An arginine in a surface loop is the landmark of this site on the DUF306 domain-containing protein from Terrabacter. Its loop follows a short run of alanines and threonines, and beside them lie strands bearing a methionine and further arginines. An 85-residue minibinder was varied against this surface. All structures and outcomes described here were computed, with no measurement behind them.

The target sequence: MVDEVLAGTTWVVEQVGGVVTTDPRPQLSFDAEGRVTGSTGVNRVMGRYEAADGMLAVLDAATTRMAGPPEAMEQEQRLLAVLSEPQPLVVDGDHLRLGDAETVALLARPAGT

The starting binder: SNFLAENFYLLLKENLEDAAKHLRSKGVSEEDVEYFKKSLKAFGEKGTASPRFVRLAKILMDEDDGFIYVSNRDKLLEYLEKLAQ

Folding the sequences together gives this model.
Amino acid sequence: MVDEVLAGTTWVVEQVGGVVTTDPRPQLSFDAEGRVTGSTGVNRVMGRYEAADGMLAVLDAATTRMAGPPEAMEQEQRLLAVLSEPQPLVVDGDHLRLGDAETVALLARPAGT
Amino acid sequence: SNFLAENFYLLLKENLEDAAKHLRSKGVSEEDVEYFKKSLKAFGEKGTASPRFVRLAKILMDEDDGFIYVSNRDKLLEYLEKLAQ
């Protein structure tokens, strides 16, 4: 049995909103103090996270608002949309999944793999 | 703890030169840009704010044309305004 523990992990987002990501790919890091930080590929993201009962929620978010190429901005918007709602959460050693198994909102792999 | 204020500080600290560039693009003088950099450091280290700092922070958090988005902007501004009293 694997705990759904995000603390101390960093993830590269490979798919978001049903679309495979392109470089620069979004990244998300979770710390033990309940902070999520990351990049949309264009902008920095910071927030508070709560992971409980098989759900992830991101609260108190802040982002930079720099402009990027249209494709990168669409990718950013998909990421921010996913993070704007509580999401079912599954973590195993190889993948982070947000959303339902049938309607996957986000897939990510550990950074450095 | 106040994650809004902390995230505001850390986000601007990480992007200080881009924030400064944004302020300049809005007509902020170099004197006020340098004031903002010093005041941001003091905010992060000492939890202090001045009315001048708050005015510059409002430019950065402008709803239409800001450098950063904060999910509960009004709550953060209320906090900053109280510190500046």

In the starting model, the binder's first helix lay across target R35, R44, M46, R48 and D60. Binder residues 67 to 71 paired backbone to backbone with target A61, T63 and R65, while the backbone of the preceding loop also hydrogen-bonded to R65. Each variant was made from the current lead, at first the starting design, and compared with it. Substitutions always refer to the binder.

The first variant carried Y69R. The tyrosine had rested against target R65 while its backbone paired with T63. By the model, the variant was more likely to bind, and it became the current lead. Arginine kept both contacts, and binder F3 and V70 gained packing on target D60 and A62. Arginines can stack despite their like charges, but the contacts did not clearly explain the gain.

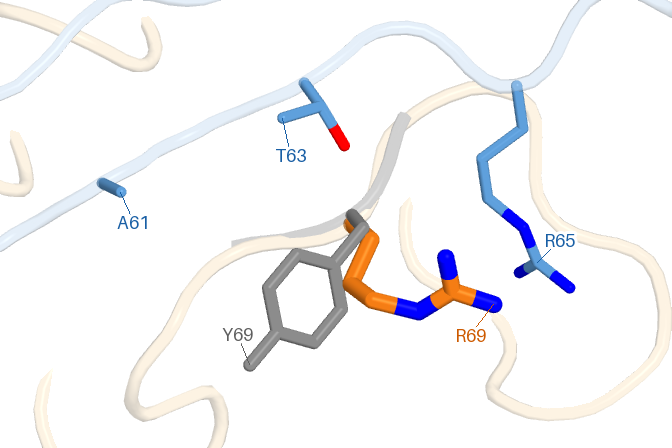
Y69R beside target A61, T63 and R65, with the old side chain gray, the new one orange and target residues blue. Here and below, any dashes link polar atoms that lie close in one sampled model; the discussion ignores those that don't recur across predictions.

Next came F3I with F67W. F3 had packed on target R48 and D60, and F67 on target T64 and M66. Predicted binding became far less likely. Isoleucine kept only R48, and tryptophan kept T64 and the backbone bond to R65 but lost M66. Either loss of packing could have been responsible.

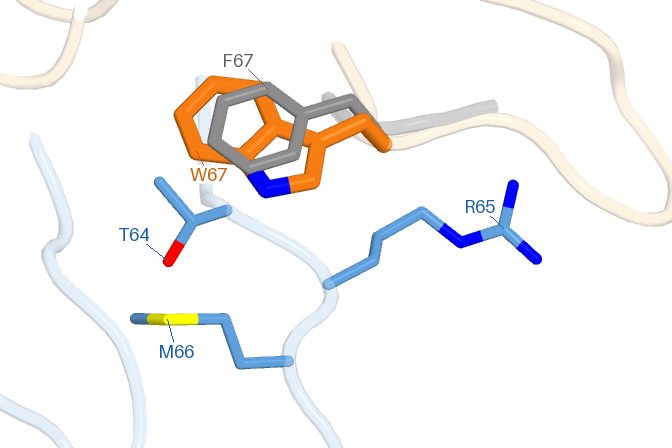
F67W with target T64, R65 and M66.

N15D was paired with F67T, replacing an asparagine that grazed target R44, T64 and M66 and the ring that lay on the latter two. The model rated this variant much less likely to bind. D15 formed a salt bridge with R44, but binder E14 lost its own, so one ion pair merely replaced another. The short threonine gave up the ring's packing, a plausible cost.

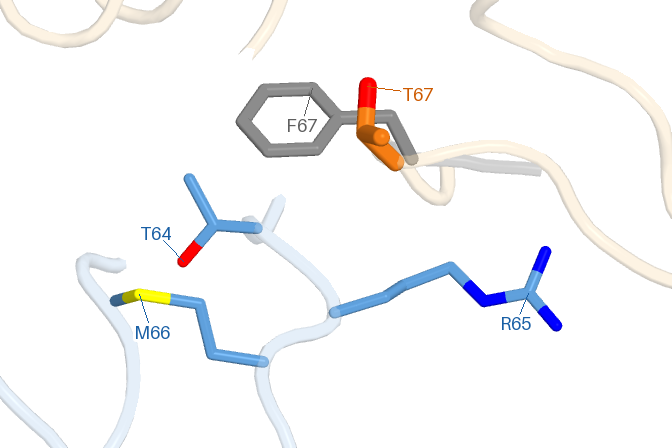
F67T with target T64, R65 and M66.

E63Y and G66A altered the binder's loop, where E63 bonded to target R65 through its backbone and G66 scarcely met it. The pair lowered the modelled likelihood of binding. Y63 made no steady contact, and binder D62 and D64 also lost their backbone bonds to R65. The loop had probably changed shape, perhaps because glycine permits turns that alanine resists.

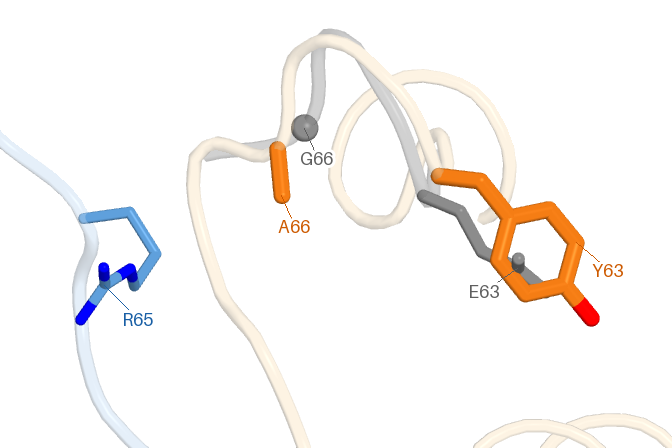
E63Y and G66A near target R65.

Another variant combined E63D, in the same loop, with S71R, at a serine that packed on target A61 and hydrogen-bonded to its backbone. Binding was less likely in the model. D63 preserved the bond to R65. R71 reached the backbone of target V58 but lost the serine's side-chain bond to A61, and binder F3 and N7 lost contact with target D60. A long side chain may have fitted poorly here.

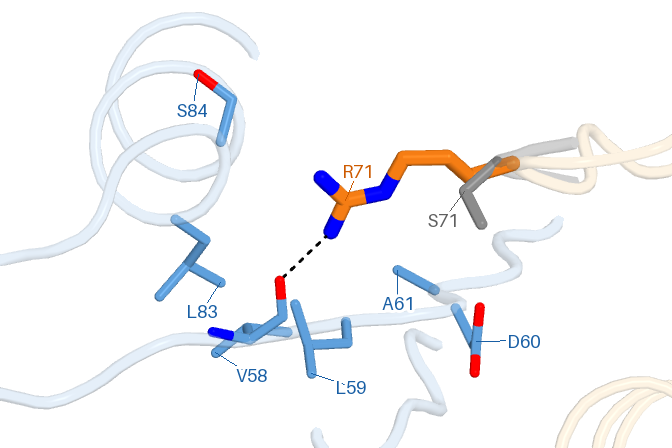
S71R among target V58, L59, D60 and A61.

F3Y and S71T made modest changes to the ring on target R48 and D60 and the serine on target A61. This variant was predicted to be less likely to bind. Tyrosine bonded to the backbone of target E33 but left D60. Threonine kept the serine's bonds and added packing on D60, while binder V70 came off target A62. The new contacts evidently did not compensate, though neither substitution could be blamed alone.

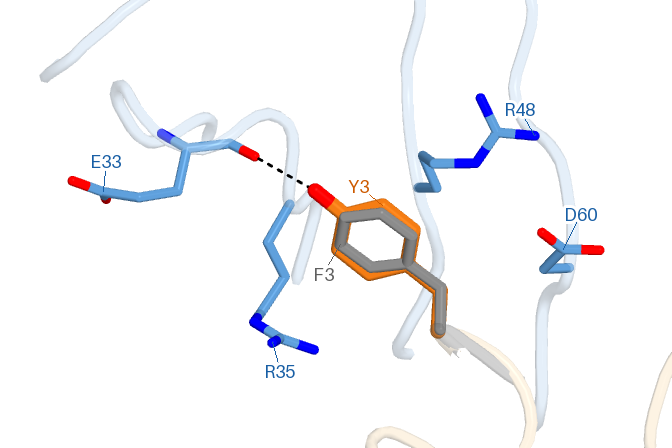
F3Y with target E33, R35, R48 and D60.

F3D, on its own, put a negative charge in place of the ring against target R48 and D60. The modelled likelihood of binding was essentially unchanged, and the current lead stayed. Aspartate touched both residues, forming a salt bridge with R48 while sitting near the like charge of D60. Attraction and repulsion may have roughly cancelled.

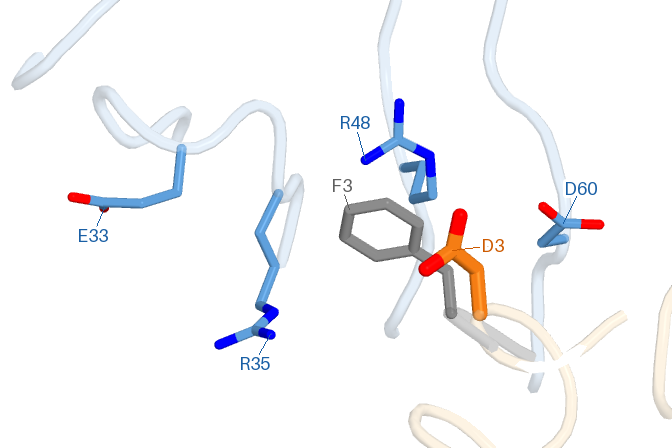
F3D with target E33, R35, R48 and D60.

E6D and R69N shortened the glutamate that paired with target R35 and the arginine that lay on target R65. The model judged binding less likely. The salt bridge survived, as did position 69's packing and backbone bond, but binder F3 and V70 lost the contacts that had arrived with Y69R. Removing the like charge at 69 brought no evident benefit in this combination.

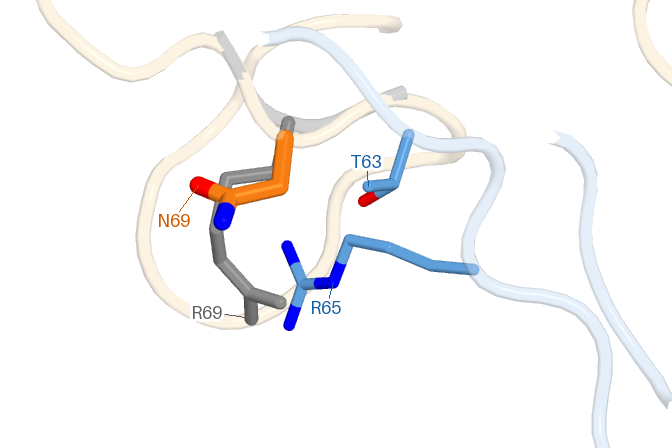
R69N beside target T63 and R65.

S71T returned alongside F8N, changing the serine on target A61 and a phenylalanine that only brushed target A62. The computed prospect of binding fell steeply. T71 behaved as before, and N8 remained marginal to the interface, but binder F3 and N7 lost target D60, and V70 lost A62. F8 may have supported the binder's own fold, a role that a small polar residue would fill poorly.

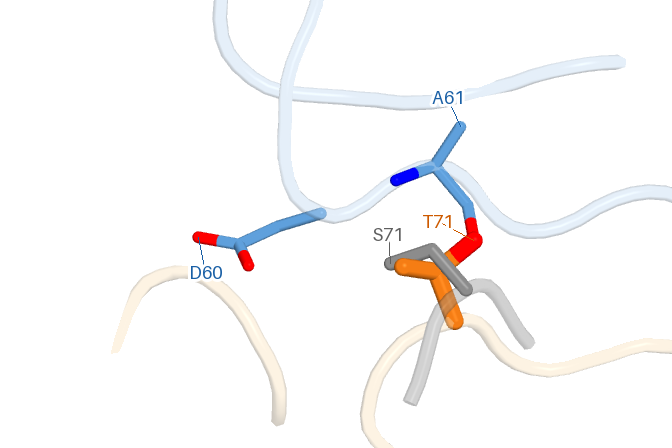
S71T with target D60 and A61.

D65W and F67L replaced a binder aspartate with little hold on target R65 and the ring on target T64 and M66. By the model, this design was far less likely to bind. Tryptophan found no new packing, and leucine retained only the backbone bond to R65. Hydrophobic character alone seemed insufficient at 67, although the bulky tryptophan might also have disturbed the loop.

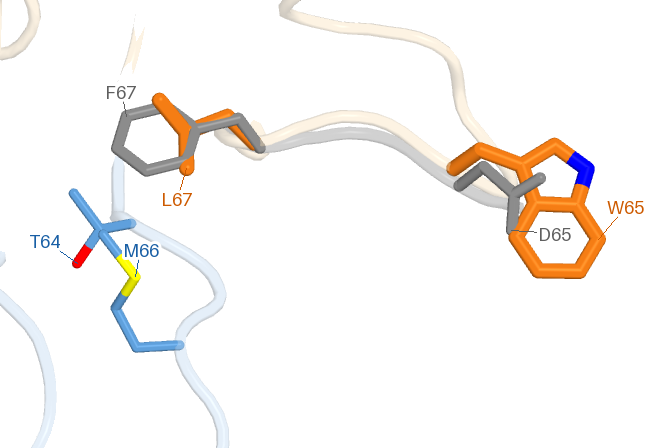
F67L and D65W, with target T64 and M66.

V70M lengthened a strand residue that packed on target A62. It left the binder less likely to bind in the prediction. Methionine still touched A62, and binder N72 gained a hydrogen bond to target D60, but F3 and N7 lost their contacts there. The compact, branched valine probably suited the strand better and let the helix sit closer.

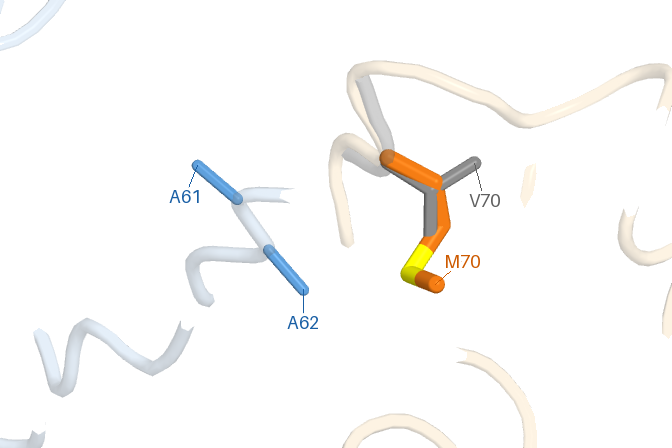
V70M against target A61 and A62.

L4R exchanged the leucine resting on target D60 for a residue of opposite charge to that aspartate. The predicted chance of binding went down. No salt bridge formed, and the arginine made no lasting target contact at all. It apparently sacrificed the leucine's packing without reaching a position where its charge could help.

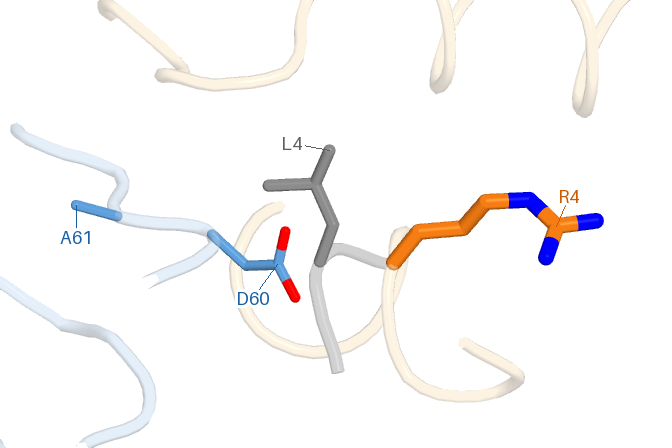
L4R near target D60 and A61.

L10Y was tried with R69Y, changing the leucine on target M46 and restoring the original residue beside target R65. The model found the result less likely to bind. Both tyrosines kept their predecessors' packing, but binder V70 again left target A62. This agreed with the earlier preference for arginine at 69, and left the effect of L10Y unresolved.

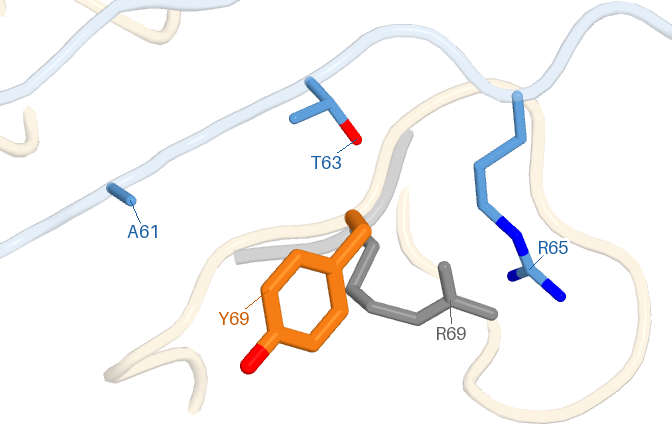
R69Y beside target A61, T63 and R65.

F3W came with I68V. The phenylalanine had touched target R48 and D60, whereas the isoleucine only skimmed target A62 through R65. The variant was more likely to bind, by the model, and took over as the current lead. Tryptophan extended the packing to target E33, G34 and R35, and binder L10 and E14 gained packing on R35 and M46. Its broad ring plausibly covered the surface left open by glycine. V68 stayed peripheral, but its share of the gain was not isolated.

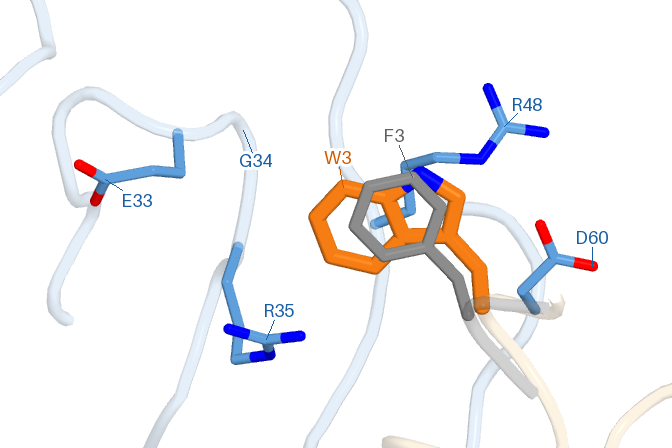
F3W with target E33, G34, R35, R48 and D60.

F8W and L10V changed the ring that brushed target A62 and the leucine now spanning target R35 and M46. Modelled binding became less likely. W8 added no firm contact, valine kept only M46, and binder E14 lost packing on target R44 and M46. Valine's shorter reach and weaker preference for helices offered a possible explanation.

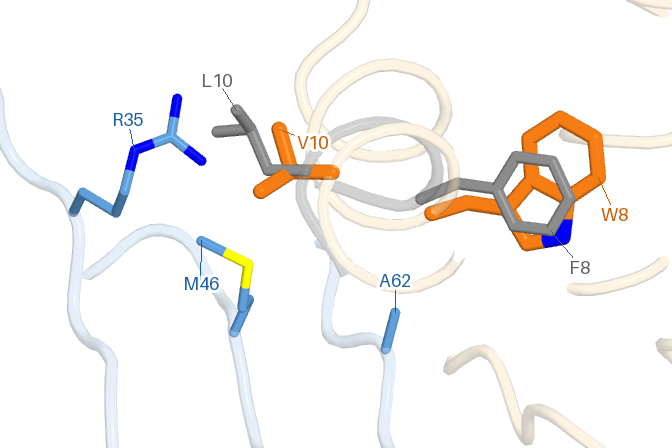
L10V and F8W with target R35, M46 and A62.

W3N and F67Q replaced with amides both the tryptophan around target G34 and the phenylalanine on target T64 and M66. The model placed this variant below the current lead in likelihood of binding. Asparagine touched only R48 and D60, glutamine kept just the backbone bond, and binder N7 lost its bond to target R35. Reduced packing at either site could have accounted for the decline.

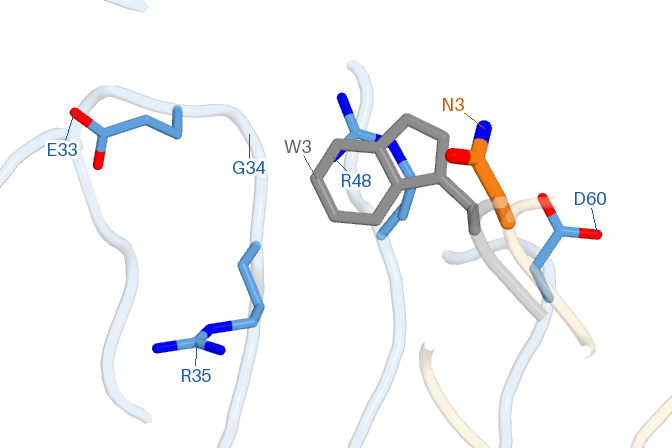
W3N with target E33, G34, R35, R48 and D60.

L4E and F67A altered the leucine on target D60 and, again, the ring on target T64 and M66. Binding was predicted to be much less likely. Glutamate brought a like charge against D60, which lost its salt bridge with binder K75, and alanine could not reach the ring's packing partners. Repulsion and lost packing may both have contributed.

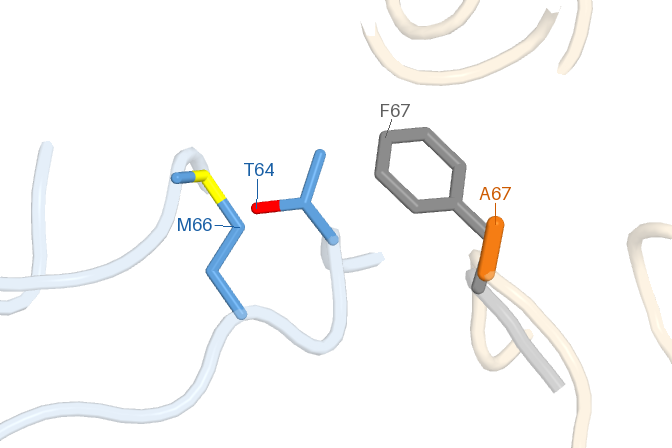
F67A with target T64 and M66.

F8W reappeared with K75A, changing the ring near target A62 and the lysine paired with target D60. The model saw about the same likelihood of binding, so neither was carried forward. W8 again barely met A62, and A75 made no steady contact. Unless the effects offset each other, the salt bridge was dispensable and L10V was the likelier cause of the earlier decline with F8W.

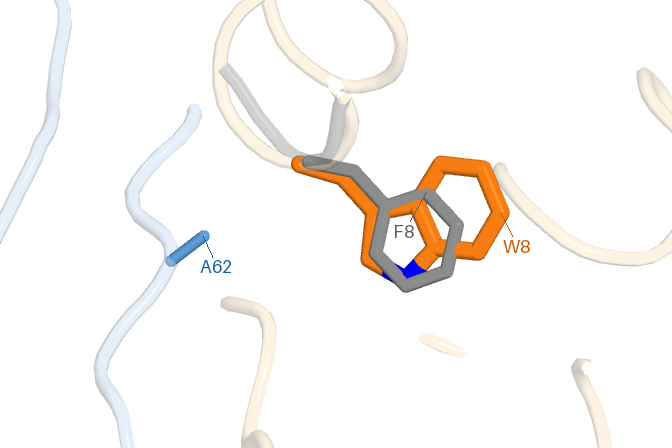
F8W near target A62.

E63R reversed the charge of a loop residue whose backbone bonded to target R65. Binding was about as likely as before in the model, and the current lead was retained. The backbone bond persisted, suggesting that the loop's shape mattered more than this side chain's charge.

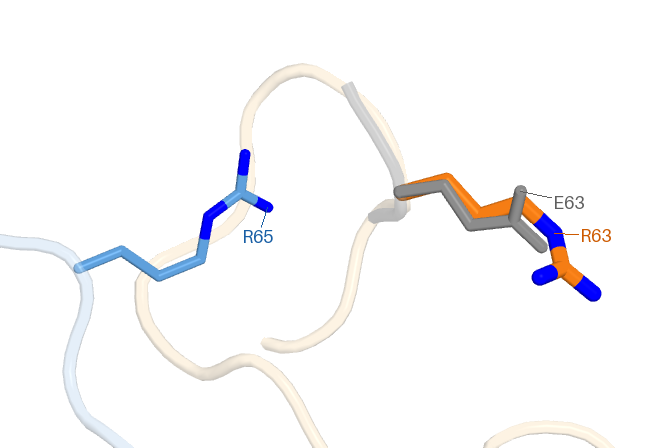
E63R near target R65.

The best design therefore carried F3W, I68V and Y69R. Its interface was predicted with confidence, and by the model it was far more likely to bind than the starting design.

The final sequence: SNWLAENFYLLLKENLEDAAKHLRSKGVSEEDVEYFKKSLKAFGEKGTASPRFVRLAKILMDEDDGFVRVSNRDKLLEYLEKLAQ

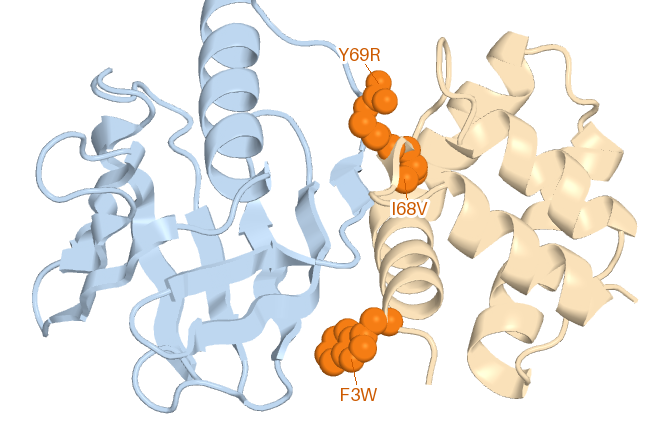
The whole final complex, with the target pale blue, the binder pale orange and side chains that differ from the start as orange spheres.

For this target, the predictions favored backbone pairing along its A61 to R65 segment, with a loop shaped to hydrogen-bond to R65. On the binder's side they favored phenylalanine at 67 over target T64 and M66, arginine at 69, compact valine at 70 and small serine at 71. Every replacement of F67 fared worse, though each came with a second substitution. Along the helix, the preferred pattern was tryptophan at 3 over target G34, an aromatic residue at 8, and leucines at 4 and 10 against target D60 and M46. Binder E6 and E14 supplied acidic partners for target R35 and R44, while N7 and L11, never varied, added hydrogen bonds and nonpolar packing between them. The predictions argued against charges at 4, longer side chains at 70 or 71, distortion of the loop, and giving up close packing for the prospect of a salt bridge.